The target is a polymerase nucleotidyl transferase domain-containing protein from a Flavobacteriales bacterium, possibly just one domain of it.

Target sequence: MIQIESYRTGIMQLCDKNKVIKKLYFFGSVLTPRFDAMSSDIDVLIETEDMIPEEKGENLIALWDGLEKLFNRKVDLLTENSLRNPFLKKEIEQTRKLIYDGQSKQVFI

Starting minibinder: NNRYYEFFRDIIDSIGGSDGPSAKRVVGVLFIMVEEGRVDVDELRRIKRKYGNNKAAMIALYAFLKYMAGESDPKLARELEEIMDEVLPLIRQ

A model of the two together, with the target as the first chain:
């Protein structure tokens, strides 16, 4: 299990400056005892603010790069629009944990 | 999205110089296409028109087109290859 609470300051610093983030969630193994701190990828879901594709993409890449540096491991960054499989979407909606809210500027860990 | 992780990391790491900021914006648009699972030929042509004078952006676009043509059904692959033929001279200038 990863102790995500120890990353609170790093998550705040990274997310506060990124204007694409409406809401950021963790899901999948990072929330479970099955998570392998040595080898597991971190699954992240983001709800994005509306913006032109170039700006949205630039901010998503900066977020992706920042998260991989913060957690020193691979991060799979999904957008809400990437959830086309209804079974996966339902599972994610039922198991996700809100980590950061861009409107309130709060970290929830 | 694991199958595209190394591809985009390699492209991002290769971008530099004065052309780099616009090339990173192009890579961002391409990243969204993969994340959302939909290759949009009209958007790819828009990128070529808007960023055609940015050599680093056109190198990134060419690499993406080549990668995605290998991953696509024959009809889409042919459309991507047509754009590759249009992009290649822009890289060589």
């Amino acid at each position: 299990m990863i102790q995500i609470e120890s990353y609170r300051t790093g998550i705040m610093q990274l997310c506060d400056k990124n204007k694409v983030i409406k809401k950021l969630y963790f899901f999948g193994s990072v929330l479970t005892p099955r998570f392998d701190a040595m080898s597991s990828d971190i699954d992240v879901l983001i709800e994005t603010e509306d913006m032109i594709p170039e700006e949205k993409g630039e901010n998503l890449i900066a977020l992706w790069d920042g998260l991989e540096k913060l957690f020193n491991r691979k991060v799979d960054l999904l957008t809400e629009n990437s959830l086309r499989n209804p079974f996966l979407k339902k599972e994610i909606e039922q198991t996700r944990k809100l980590i950061y809210d861009g409107q309130s500027k709060q970290v929830f860990i | 999205n694991n199958r595209y992780y190394e591809f985009f990391r390699d492209i991002i790491d290769s971008i530099g110089g004065s052309d780099g900021p616009s090339a990173k914006r192009v890579v961002g648009v391409l990243f969204i296409m993969v994340e959302e699972g939909r290759v949009d030929v009209d958007e790819l042509r828009r990128i070529k028109r808007k960023y055609g004078n940015n050599k680093a952006a056109m190198i990134a676009l060419y690499a993406f087109l080549k990668y995605m043509a290998g991953e696509s059904d024959p009809k889409l692959a042919r459309e991507l290859e047509e754009i590759m033929d249009e992009v290649l001279p822009l890289i060589r200038q």

Every structure and every verdict on binding here comes from a computed prediction, not a measurement.

## Variant 1: positions 9 and 46

The binder mutations are R9->G and R46->H. In the starting design, R9 on helix 1 lies against target W64 and forms salt bridges with D65 and E68, while R46 on helix 3 pairs with target E54.

Predicted affinity is lower, and the starting design remains the parent sequence. Neither new residue holds a steady contact, and the binder sits differently. Removing two positive charges that face acidic residues is the likely cost, though their shares cannot be separated.

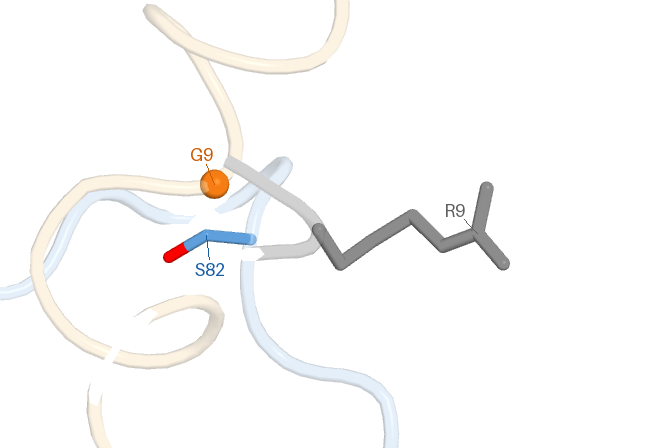
R9->G near target S82, with the old binder laid onto the new pose; in close-ups the old side chain is gray, the new one orange and target residues blue. The close-ups each come from a single predicted structure, whose polar contacts are dashed; the text counts only contacts that most of the models share.

## Variant 2: position 1

N1->S changes the binder's first residue, which sits in a loop and only grazes target L78.

The mutation is predicted to be harmless but brings no gain, so it is not kept. Serine brushes target K74 instead, trading one marginal contact for another.

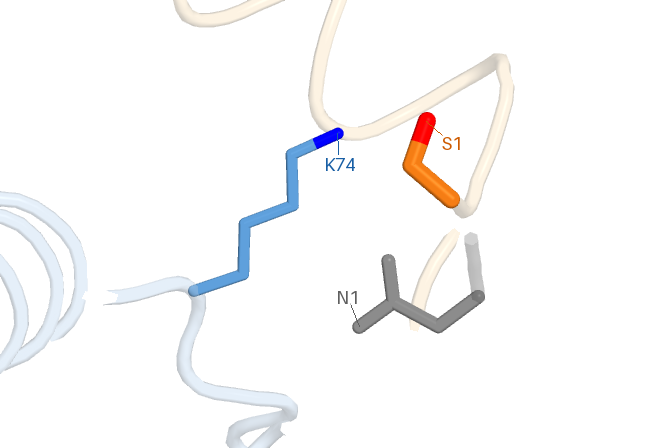
N1->S and target K74, with the old binder laid onto the new pose.

## Variant 3: position 29

V29->A shortens a side chain on binder helix 2 that rests against P53 and E54 in a target helix.

The modelled interface improves greatly, and this becomes the parent sequence. Alanine keeps both contacts. Binder Y5 gains a hydrogen bond to the backbone of target D65, while binder R9 leaves target W64 and binder R25 loses its salt bridge to target E58. The smaller side chain probably lets the helices fit together better, and alanine also favors a helix more than branched valine does.

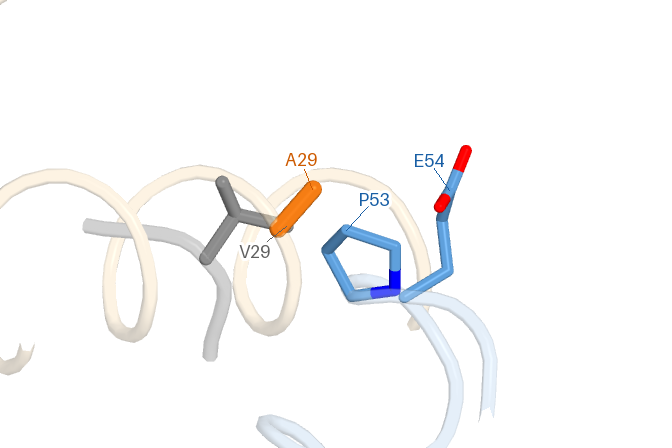
V29->A beside target P53 and E54.

## Variant 4: position 36

E36->W replaces a well-connected glutamate on binder helix 2. It forms a salt bridge with target K56, hydrogen-bonds to T79, lies against N81 and makes a backbone hydrogen bond to R84.

This variant is inferior by the score and is dropped. Tryptophan retains the N81 and R84 contacts but loses K56 and T79, although binder E35 takes up a bond to T79. This polar site seems to want a carboxylate, which an aromatic ring cannot mimic.

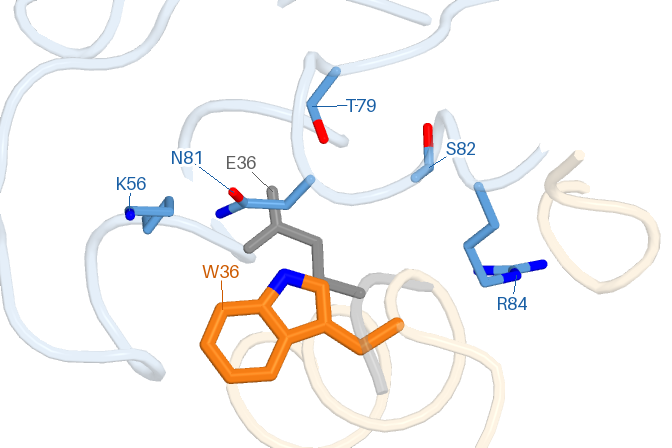
E36->W among target K56, T79, N81, S82 and R84.

## Variant 5: positions 5 and 35

Y5->E is paired with E35->A. Binder Y5, on helix 1, touches target W64 and bonds to the D65 backbone. Binder E35, on helix 2, barely reaches target S82 and R84.

Predicted affinity is about unchanged, and the parent sequence stays. E5 still lies against W64, despite bringing its charge close to the target's acidic E68 and D76, and A35 skims S82. Either both positions are tolerant here or the two effects cancel.

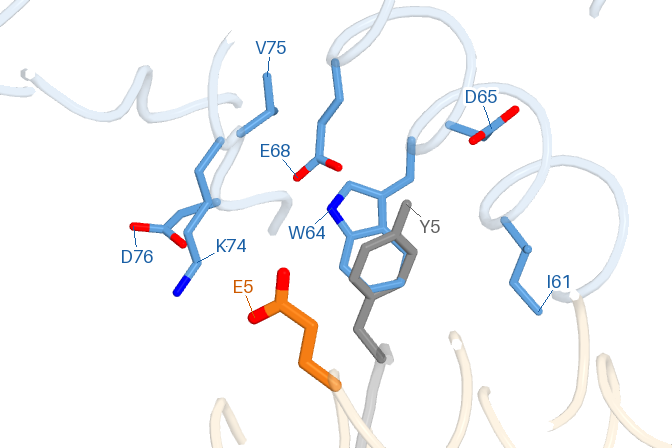
Y5->E with target I61, W64, D65, E68 and K74 to D76.

## Variant 6: positions 8 and 24

F8->W and K24->Y enlarge two lightly engaged binder residues. F8 on helix 1 now just brushes target I61, and K24 on helix 2 does the same to target E58.

By the model, this variant is far less likely to bind, and it is discarded. No reliable pose emerges. The larger rings might crowd the interface or disturb the binder's fold, but there are no contacts to test either idea.

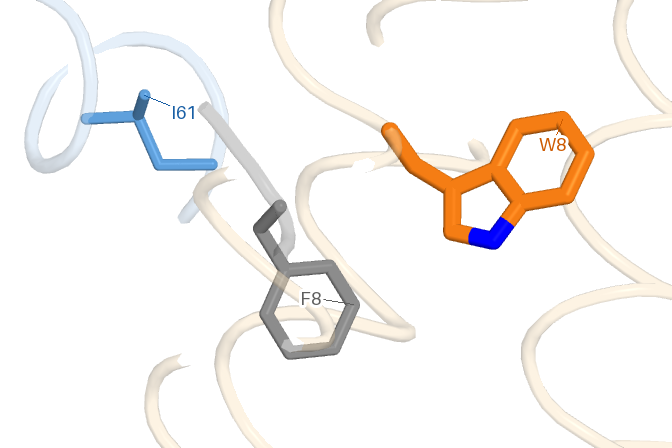
F8->W near target I61, with the variant laid onto the parent's pose.

## Variant 7: positions 8 and 9

F8->A and R9->K both fall on binder helix 1, where F8 grazes target I61 and R9 pairs with target D65 and E68.

The variant scores level with the parent sequence and is not adopted. A8 still grazes I61, and K9 keeps the D65 salt bridge alone. The ring at position 8 appears dispensable, and lysine may supply enough of the positive charge at position 9.

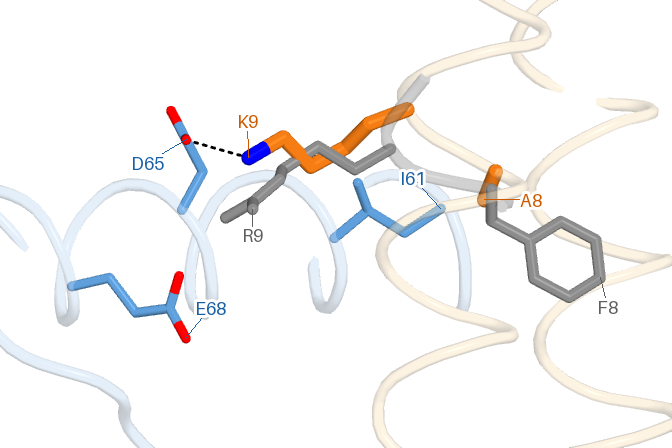
R9->K and F8->A facing target I61, D65 and E68.

## Variant 8: positions 36 and 50

E36->V and K50->I swap charged binder residues for hydrophobic ones. E36 engages target K56, T79, N81 and R84, and K50 on helix 3 forms a salt bridge with target E54.

The modelled interface deteriorates sharply, so neither is kept. V36 retains only the backbone bond to R84, and I50 has no stable partner. Binder E35 moves onto target T79, while binder Y5 loses its bond to target D65. Giving up charge pairs at two sites, with no packing from the new residues in return, probably explains the drop.

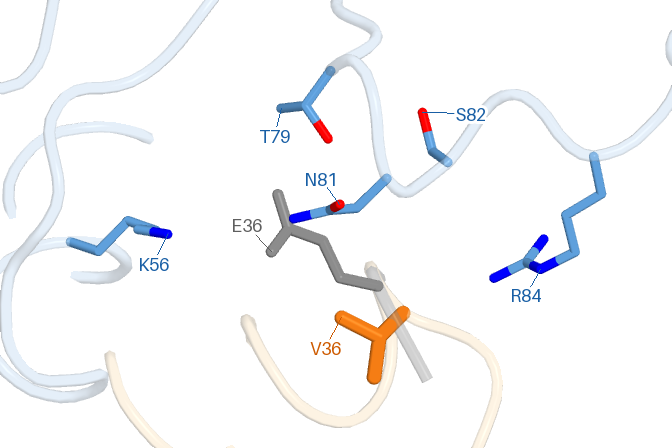
E36->V among target K56, T79, N81, S82 and R84.

## Variant 9: positions 1 and 29

N1->H accompanies A29->I. Binder N1 has no steady contact in this parent sequence, and A29 sits against target P53 and E54.

Predicted affinity is much lower, and both are rejected. H1 barely meets target D76. I29 touches the same pair as alanine, but binder F31 loses target W64 and binder I32 loses target P53. Helix 1 rearranges too, with Y5 moving from target D65 to D76 and L77, and R9 regaining W64. Histidine cannot be cleared, but the comparison of valine with alanine suggests that branched bulk at position 29 pushes helix 2 out of place.

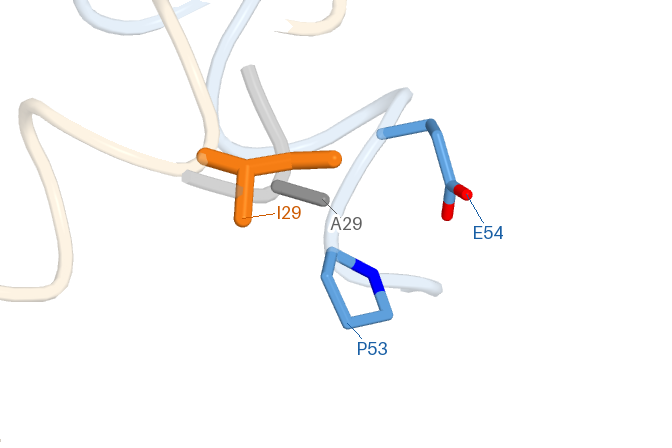
A29->I beside target P53 and E54.

## Variant 10: positions 9 and 25

The mutations are R9->M and R25->K. Binder R9 bridges to target D65 and E68, and R25 on helix 2 lies along target E54.

The pair is predicted to be very harmful and is set aside. The model cannot place the binder with confidence. Methionine lacks the charge that lysine preserved at position 9, which is a plausible cause, although the change at position 25 may also matter.

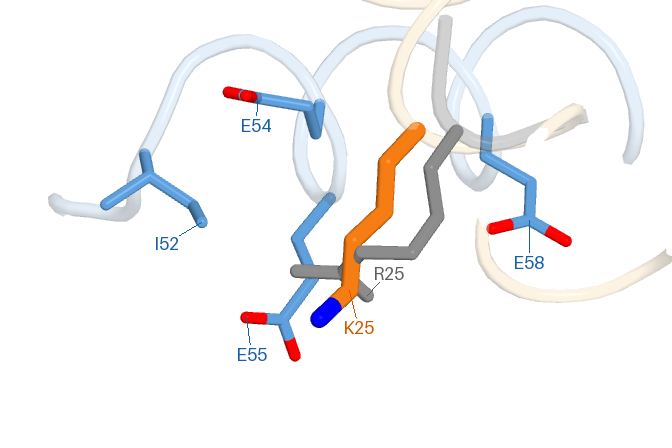
R25->K near target I52, E54, E55 and E58, with the variant laid onto the parent's pose.

## Variant 11: positions 24 and 35

K24->G and E35->R alter binder helix 2. The old residues make only glancing contacts, K24 with target E58 and E35 with target S82 and R84.

This variant is far inferior by the score, has no dependable pose and is not kept. Such faint contacts do not explain the loss. Glycine may loosen the helix, or arginine may be repelled by target R84.

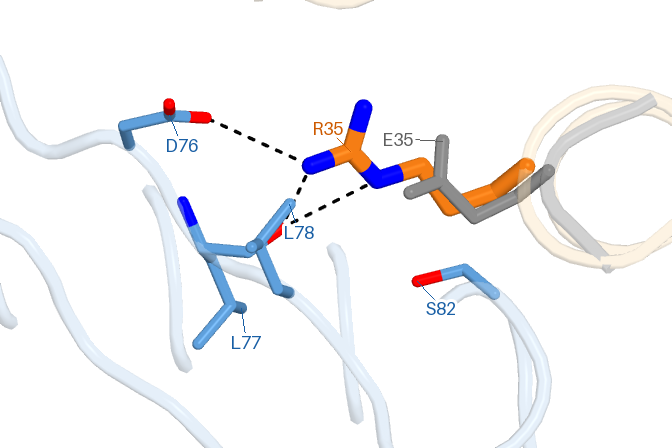
E35->R near target D76, L77, L78 and S82.

## Variant 12: positions 32 and 35

I32->L and E35->V lie about a turn apart on binder helix 2. I32 rests on target P53, K56 and G57, while E35 hardly touches target S82 and R84.

Predicted affinity is higher, making this the new parent sequence. L32 keeps P53 and K56. V35 nestles against L77 and L78 on a target strand and makes a backbone hydrogen bond to S82. Binder Y5 trades target D65 for D76 and the L77 backbone, binder R9 returns to target W64, and binder E36 gives up its salt bridge to target K56. Covering two leucines with a nonpolar side chain is a likely benefit, though neither mutation is tested alone.

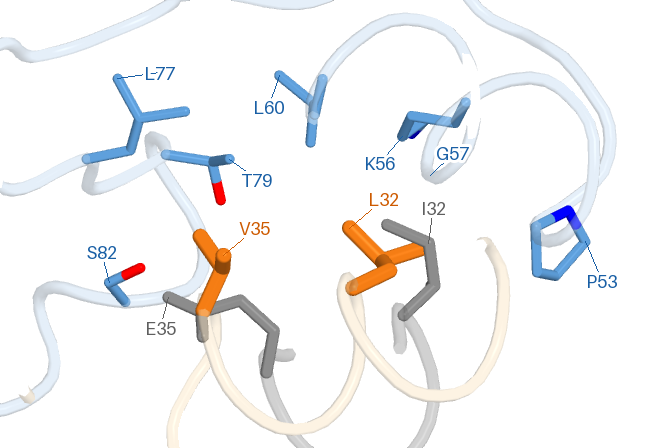
I32->L and E35->V with target P53, K56, G57, L60, L77, T79 and S82.

## Variant 13: positions 28 and 36

G28->V comes with E36->D. Binder G28, on helix 2, lightly contacts target P53, E54, G57, E58 and I61. Binder E36 now packs and hydrogen-bonds with target T79 and N81, and keeps its backbone bond to R84.

The model finds this variant much less likely to bind and gives it no trustworthy pose, so the parent sequence stands. Valine may not fit where glycine faces the target helix, and aspartate may be too short to reach glutamate's partners.

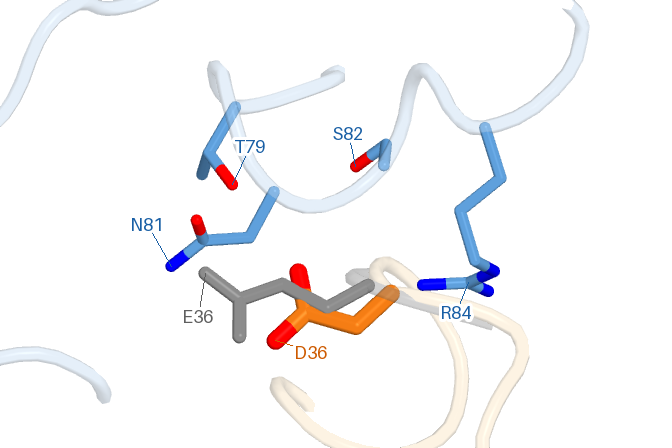
E36->D near target T79, N81, S82 and R84, with the variant laid onto the parent's pose.

## Variant 14: positions 1 and 24

N1->S returns, this time with K24->P. Binder N1 skims target D76, and binder K24 skims target E58.

The variant is superior by the score, and both mutations enter the parent sequence. S1 makes backbone hydrogen bonds to target D41 and D76, and binder N2 adds another to D76. P24 still only skims E58. Anchoring the N-terminus probably helps, but N1->S alone was neutral earlier, so the gain may depend on the proline or on the mutations adopted since.

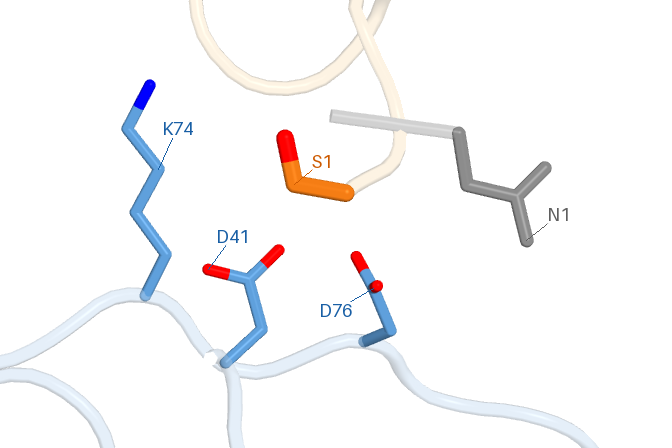
N1->S with target D41, K74 and D76, the old binder laid onto the new pose.

## Variant 15: positions 28 and 36

G28->E and E36->G exchange two residues of binder helix 2. G28 faces the target helix around G57, and E36 holds target T79, N81 and R84.

Predicted affinity is far lower, no convincing pose forms, and the exchange is dropped. Glycine cannot make the side-chain bonds of E36. Glutamate at position 28 may also add bulk in a tight space, with its charge near target E54 and E58.

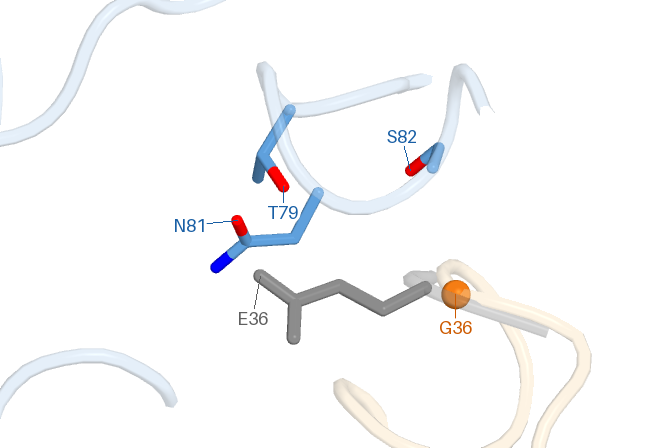
E36->G near target T79, N81 and S82, with the variant laid onto the parent's pose.

## Variant 16: positions 35 and 46

V35->K is combined with R46->H. Binder V35 covers target L77 and L78 and bonds to S82 through the backbone, while binder R46 pairs with target E54.

The modelled interface deteriorates badly, and the parent sequence is retained. K35 gains a salt bridge to target D76 and a bond to the L77 backbone, and binder Y5 gains target E68. However, the leucine packing, the position 46 salt bridge and the N-terminal backbone bonds all vanish. The new polar contacts appear to be poor compensation.

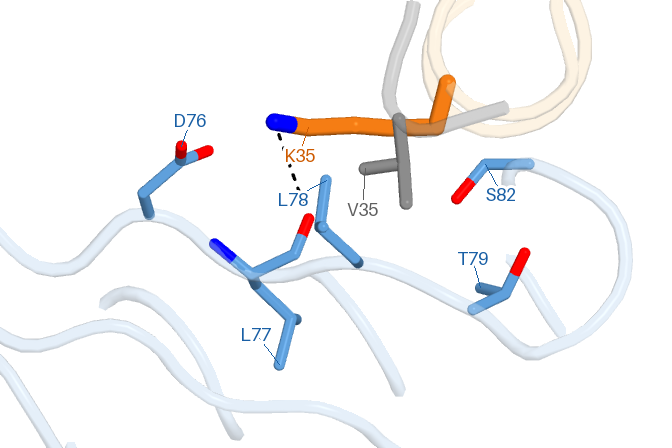
V35->K with target D76 to T79 and S82.

## Variant 17: positions 12 and 35

The mutations are I12->L and V35->Q. Binder I12, on helix 1, rests on target I61, and V35 sits on target L77 and L78.

Together they are predicted to be harmful, and neither is kept. L12 preserves the I61 contact, while Q35 replaces the leucine packing with a bond to the L77 backbone. Binder Y5 and F31 pick up target D65 and G57 respectively, but the N-terminal bonds disappear again. As with lysine, a long polar side chain at position 35 is the likelier culprit.

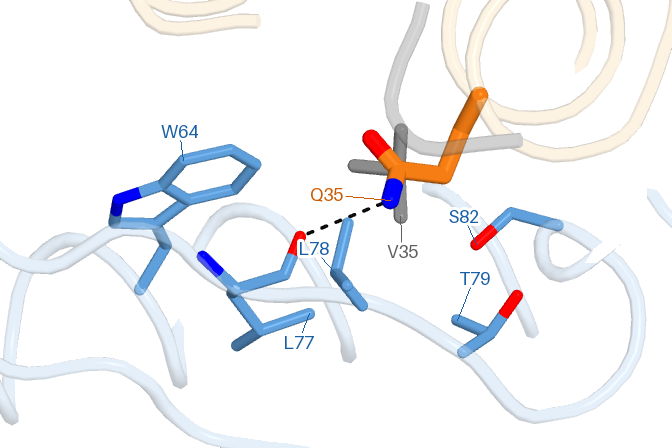
V35->Q with target W64, L77, L78, T79 and S82.

## Variant 18: positions 27 and 31

V27->I and F31->W add bulk to binder helix 2. V27 barely meets target I61, whereas F31 lies against target L60, I61 and W64.

By the model, this variant is less likely to bind, and it is not adopted. I27 remains marginal. W31 keeps all three partners and also reaches target L77, yet binder S1 and N2 lose their backbone bonds. The extra bulk may shift the binder enough to release its N-terminus.

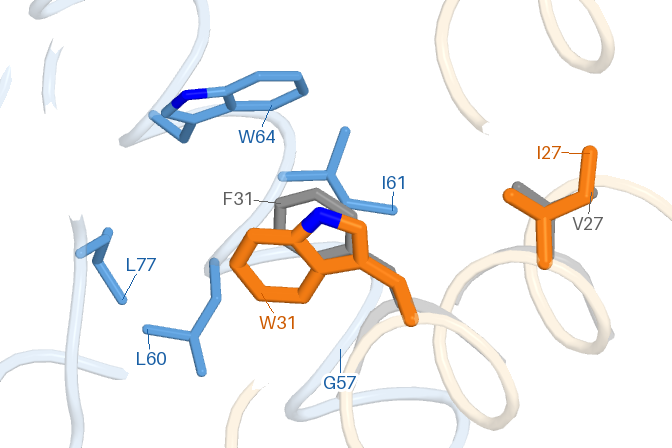
F31->W and V27->I against target G57, L60, I61, W64 and L77.

## Variant 19: position 36

E36->K reverses the charge of the binder residue that hydrogen-bonds to target T79 and N81 and, through the backbone, to R84.

Predicted affinity is much lower, and the parent sequence is unchanged. The model finds no secure pose. Lysine cannot accept hydrogen bonds as glutamate does, and it is probably repelled by target K56 and R84.

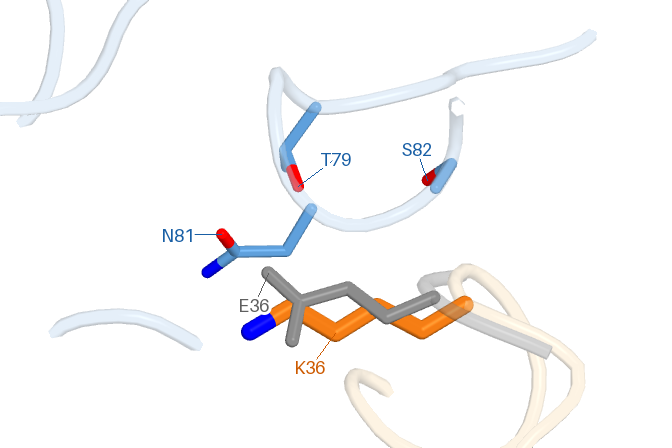
E36->K near target T79, N81 and S82, with the variant laid onto the parent's pose.

## The final design and what the target favors

Variant 14 is the best overall, carrying N1->S, K24->P, V29->A, I32->L and E35->V. Its modelled interface is confident, and its predicted affinity is far higher than that of the starting design.

Final sequence: SNRYYEFFRDIIDSIGGSDGPSAPRVVGALFLMVVEGRVDVDELRRIKRKYGNNKAAMIALYAFLKYMAGESDPKLARELEEIMDEVLPLIRQ

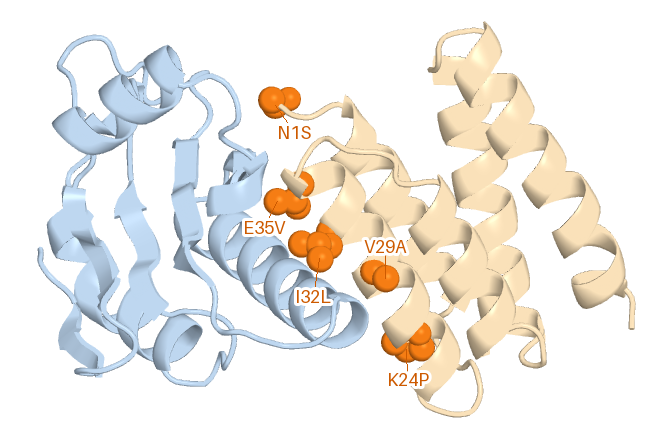
The whole final complex, with the target pale blue, the binder pale orange and side chains that differ from the start as orange spheres.

The predictions favor a close fit between binder helix 2 and the target helix that begins near P53. Alanine at binder position 29 gives the clearest single gain, and glycine at 28 looks worth keeping, though it was only changed together with position 36. Binder F31 and I12 cover the hydrophobic patch around target I61, L32 meets target P53 and K56, and compact, nonpolar V35 suits target L77 and L78.

Around this core, the model favors glutamate at binder position 36, facing target T79 and N81, since every variant that replaces it fares worse. It also appears to favor a positive residue at binder position 9 for target D65 and E68, and binder R46 and K50 for target E54, though that evidence comes from paired mutations. The variants that lose the N-terminal backbone bonds to target D41 and D76 all score lower.

The predictions argue against branched side chains at binder position 29, added bulk at 28 or 31, lysine, arginine or glutamine at 35, and removing the positive charges that face the target's acidic helices.